Interviewer: How does a small helical protein grip a surface that mixes oily side chains with charges and exposed backbone? That is the problem this site on the AP complex subunit sigma poses.

The target sequence is: MIKFVLMISKSGRTCFARYFEDGQLKAKDRVLLESDLIRTILARKTKGCSFFDYQDLKIIFRQFASVFIICGVDEEENEIGILEFIQLFVEILDSYFPKVSDFDVMFNLEKVHIILEEMLSNGYITETRKSHILSQLRLMDSNR

The starting minibinder is: PRNATPEQLSLLKHVAWYAAYNAGIALGLSAEEIDELQDFIIDKFGDMSFEELEQLGRKLTSMTDEEFVEWARKMLEELQ

Designer: It has to cover the oily parts while giving buried polar groups new partners. Every structure and binding effect I describe is computed, and none is measured.

Interviewer: How does the binder fare with Gly57 to Asn and Phe68 to Tyr?

Designer: It probably underperforms the starting design by far. Gly57, in helix 3, grazes the target's Phe103 and Met106, while Phe68, in helix 4, rests against the target's Arg13. Crowding is conceivable at either spot, but the variant has no reliable pose to show it.

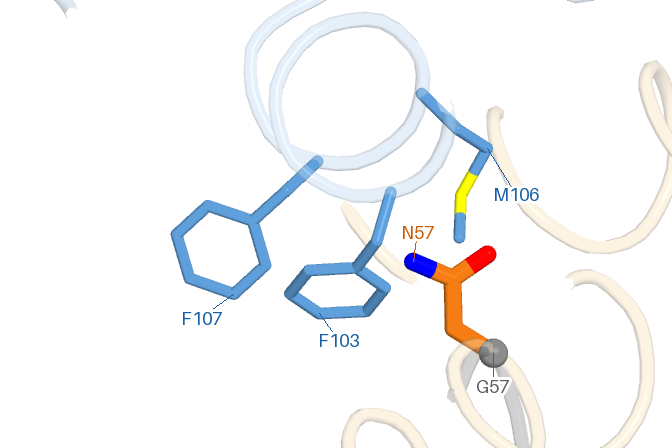
Gly57 to Asn, overlaid on the starting pose near the target's Phe103, Met106 and Phe107, with the old side chain gray, the new orange and target residues blue. Dashes in these pictures mark polar contacts in a single prediction; the discussion ignores those that don't recur across predictions.

Interviewer: What is the effect of Leu11 to Ala with Arg58 to Ile?

Designer: Strongly negative, in the prediction. Leu11, in helix 1, originally meets the target's Phe107, and Arg58, in helix 3, meets its Phe103. Alanine may leave an aromatic ring uncovered, but the variant's placement is uncertain and either mutation could be responsible.

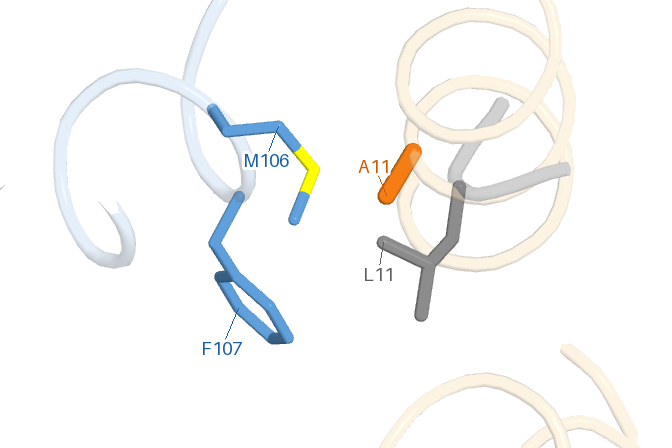
Leu11 to Ala, overlaid on the starting pose beside the target's Met106 and Phe107.

Interviewer: Would I regret ordering Phe50 to Lys?

Designer: Probably, since predicted binding gets worse. Phe50, in helix 3, lies against the target's Phe107, which lysine only brushes. A flexible, charged chain seems a poor substitute for ring-to-ring packing.

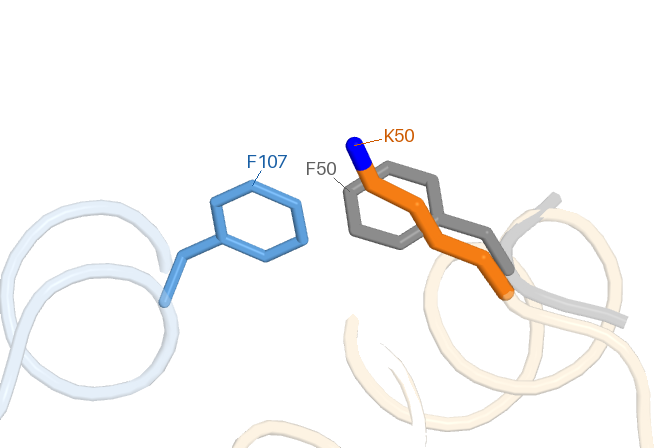
Phe50 to Lys beside the target's Phe107.

Interviewer: How do Thr61 to Ile and Phe68 to Met compare?

Designer: The variant probably falls far short of the starting design. Thr61, in helix 3, touches the target's Asp102 and Phe103, and its backbone hydrogen-bonds to the target's Arg13. Both mutations thus alter that arginine's neighbours, but without a dependable pose I can't say what fails.

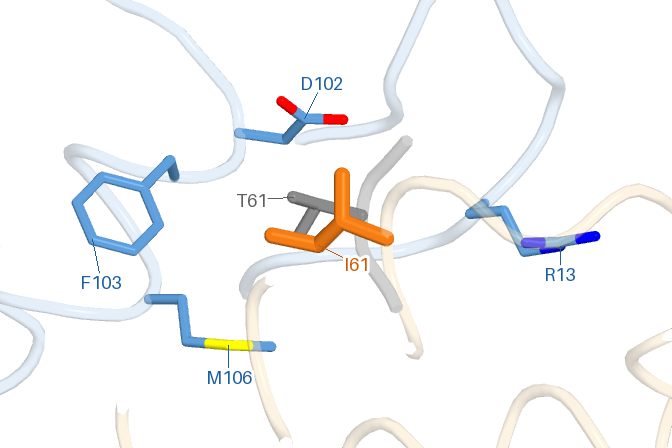
Thr61 to Ile among the target's Arg13, Asp102, Phe103 and Met106.

Interviewer: Which way does Arg58 to Gly move affinity?

Designer: Sharply down, by the prediction. Contact with the target's Phe103 nearly vanishes, and the binder's Tyr18 leaves the target's Thr14, although the binder's His14 reaches the target's Glu110. Glycine removes a packing surface and may also loosen helix 3.

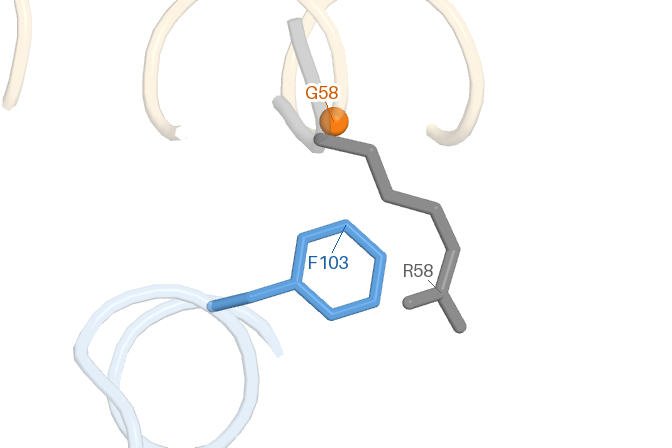
Arg58 to Gly beside the target's Phe103.

Interviewer: Is Leu11 to Phe with Asp65 to Gln worth ordering?

Designer: Yes, predicted binding improves greatly, and this becomes the working design. Phe11 keeps leucine's contact with the target's Phe107, now offering a ring. In helix 4, Gln65 replaces a salt bridge to the target's Arg13 with a hydrogen bond, and the binder's Thr61 also reaches the target's Met106. Better aromatic packing is plausible, though I can't separate the two mutations.

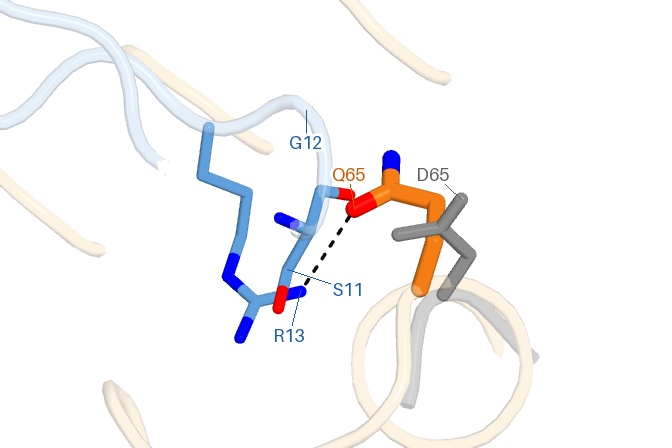
Asp65 to Gln near the target's Ser11, Gly12 and Arg13.

Interviewer: How does Thr61 to Val compare?

Designer: It probably matches the working design, which keeps threonine. Similarly shaped valine preserves the packing against the target's Asp102, Phe103 and Met106 and the backbone bond to its Arg13, so the hydroxyl looks dispensable. The binder's Val15 loses touch with the target's Met106 at no evident cost.

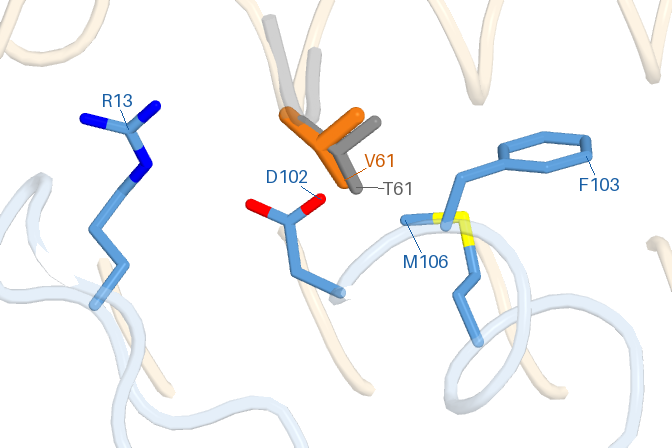
Thr61 to Val among the target's Arg13, Asp102, Phe103 and Met106.

Interviewer: What is the effect of Tyr21 to His?

Designer: Positive, as modelled, so it joins the working design. Both rings, on helix 1, lie against the target's Thr14 and Glu34 and hydrogen-bond to that glutamate. The binder's Val15 again leaves the target's Met106. Compact histidine may fit this polar spot better, but the contacts don't explain the gain.

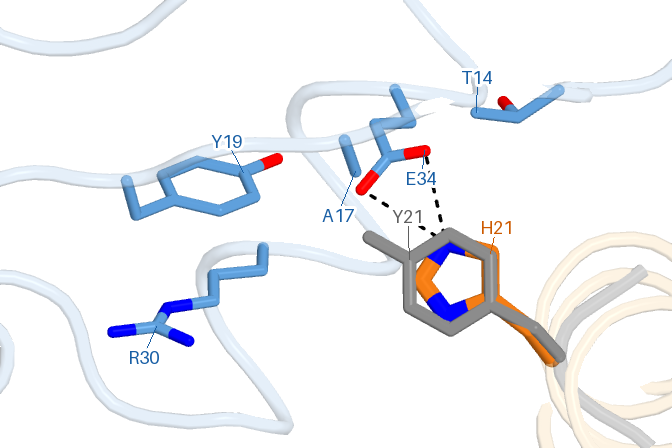
Tyr21 to His near the target's Thr14, Ala17 and Glu34.

Interviewer: Would I regret Trp17 to Met with Gly24 to Tyr?

Designer: Probably, as binding is expected to weaken. Trp17, in helix 1, covers the target's strand at Cys15, Phe16 and Ala17, whereas methionine merely skims the target's Leu109. Further along the helix, Tyr24 packs against the target's Val31, but the binder's His21 loses packing with the target's Glu34. I suspect the new contact can't repay losing the broad indole.

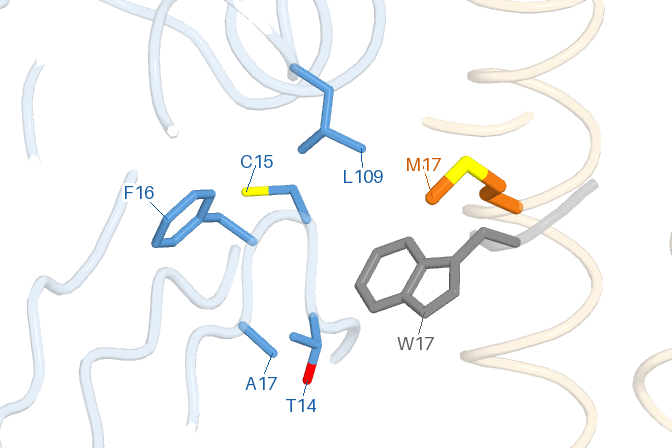
Trp17 to Met near the target's Cys15, Phe16, Ala17 and Leu109.

Interviewer: How about Tyr18 to Trp with Phe68 to Leu?

Designer: That probably underperforms the working design. Trp18, in helix 1, hydrogen-bonds to the target's Asp102 instead of its Arg13 and loses contact with its Thr14. Leu68 still touches that arginine, but the binder's backbone bonds to it from Leu60 and Thr61 disappear, while one forms from Thr64. Either mutation might be disturbing the arginine's cradle.

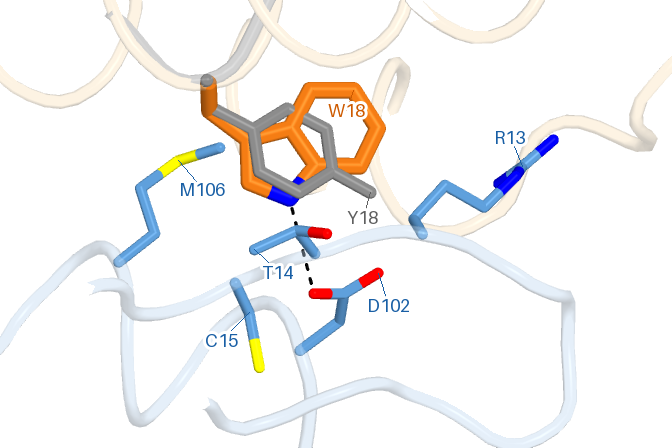
Tyr18 to Trp among the target's Arg13, Cys15, Asp102 and Met106.

Interviewer: What do Glu7 to Leu and Asn22 to Ile, both in helix 1, do to affinity?

Designer: The computed effect is strongly negative. Leu7 scarcely reaches the target's Glu110, where Glu7 has no stable contact. Asn22 sits against the target's Arg13 and Thr14 and bonds to the latter's backbone, which isoleucine's side chain cannot do. Ile22 disengages, the pose shifts, and the binder's Trp17 and His21 lose contacts. The missing amide is my suspect.

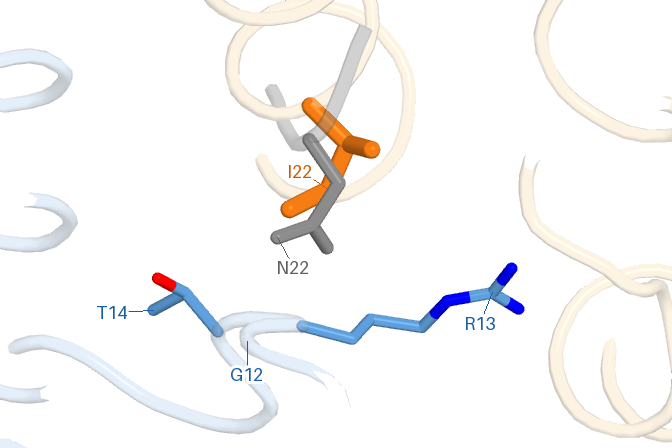
Asn22 to Ile beside the target's Gly12, Arg13 and Thr14.

Interviewer: Should I order Glu7 to Lys with His14 to Asn?

Designer: Yes, predicted binding improves, and both enter the working design. Lys7 packs against the target's Phe107 and bonds to its backbone. Asn14, also in helix 1, keeps histidine's bond to the target's Met106 backbone and its contact with Leu109, adding packing on Met106 and a bond to Glu110. The binder's Ser10 bonds to that glutamate too. This richer polar network may explain the pair's gain.

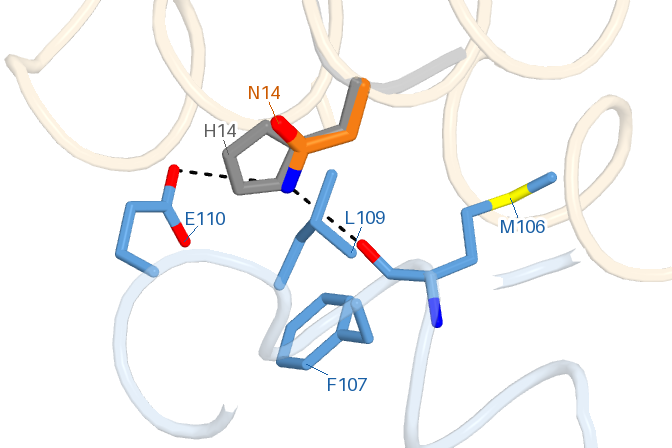
His14 to Asn near the target's Met106, Leu109 and Glu110.

Interviewer: How does Arg58 to Asn compare?

Designer: It probably performs like the working design, so arginine stays. Asparagine still leans on the target's Phe103, suggesting that the positive charge matters little.

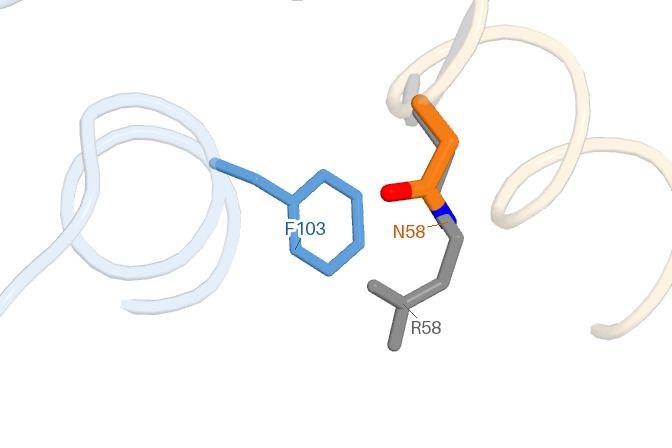
Arg58 to Asn beside the target's Phe103.

Interviewer: What is the effect of Asn14 to Lys with His21 to Tyr?

Designer: Negative, in the model. Lys14 forms a salt bridge with the target's Glu110, but its backbone partner moves from Met106 to Phe107, and the binder's Lys7 loses its hold there. The lysines may compete. Tyr21 keeps the bond to the target's Glu34, yet reverses an earlier predicted gain, so both mutations could contribute.

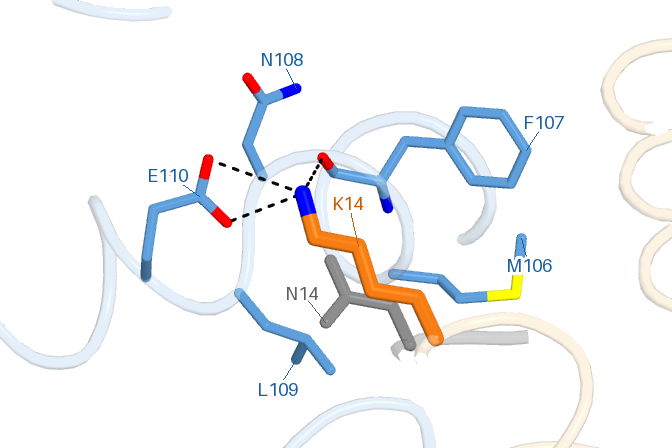
Asn14 to Lys near the target's Met106, Phe107, Leu109 and Glu110.

Interviewer: Would I regret Arg58 to Glu?

Designer: Not really, since predicted binding is about unchanged, and the working design stands. Glutamate also rests on the target's Phe103. With either charge tolerated but glycine costly, having a side chain seems to be what counts.

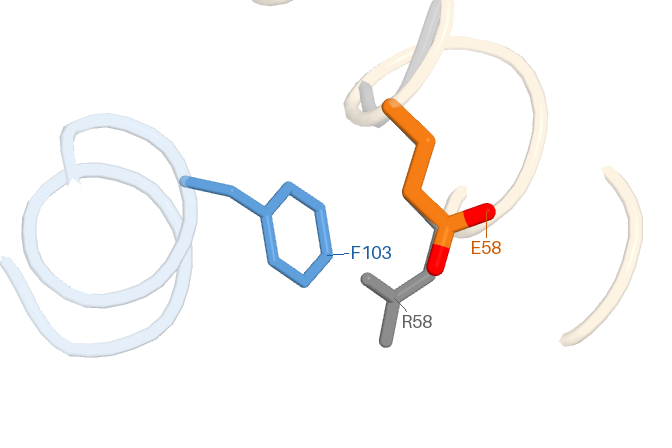
Arg58 to Glu beside the target's Phe103.

Interviewer: How do Lys7 to Gln and Tyr18 to Ala fare?

Designer: They probably underperform the working design. Gln7 lets go of the target's Phe107. Ala18 just grazes the target's Met106, giving up tyrosine's bond to Arg13 and its packing along Arg13, Thr14 and Cys15. The binder's Ser10 and Asn14 also lose their bonds to the target's Glu110. Both shortened side chains plausibly cost something.

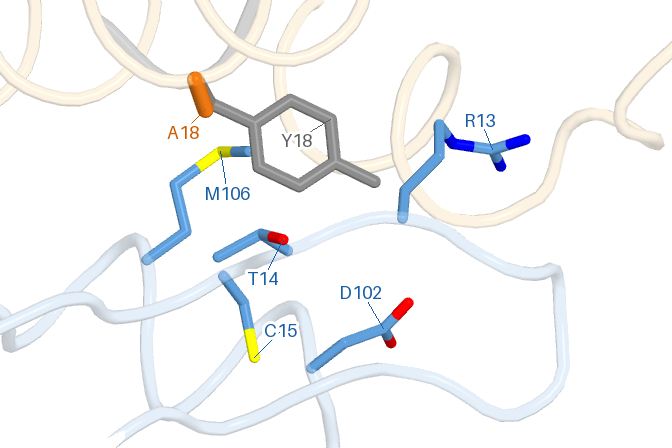
Tyr18 to Ala among the target's Arg13, Thr14, Cys15 and Met106.

Interviewer: Which design comes out best?

Designer: The one carrying Glu7 to Lys, Leu11 to Phe, His14 to Asn, Tyr21 to His and Asp65 to Gln. It is predicted to bind far better than the start, with a confidently modelled interface.

Its sequence is: PRNATPKQLSFLKNVAWYAAHNAGIALGLSAEEIDELQDFIIDKFGDMSFEELEQLGRKLTSMTQEEFVEWARKMLEELQ

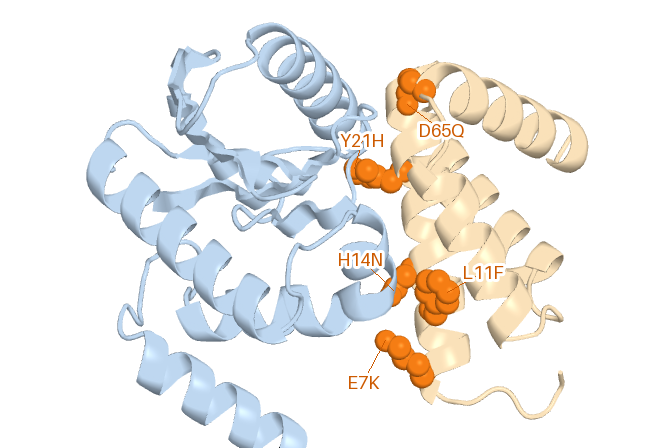
The final complex, with the target pale blue, the binder pale orange and side chains that differ from the start as orange spheres.

Interviewer: What does this target want from a binder?

Designer: The predictions favor aromatic cover: binder Phe11 and Phe50 against the target's Phe107, and binder Trp17 across its strand. They favor surrounding the target's Arg13 with the binder's Tyr18, Gln65, Phe68 and the backbone of Leu60, Thr61 and Met63. Binder Lys7, Asn14 and Asn22 supply hydrogen bonds to exposed target backbone, while binder Asn14 and His21 pair with the target's Glu110 and Glu34.

Binder position 58 accepts either charge, and 61 takes threonine or valine. The predictions argue against glycine at 58 and lysine at 50. Less certainly, because these come from paired mutations, they discourage shrinking residues 11, 17 or 18, replacing Phe68, or swapping Asn22 for an oily side chain.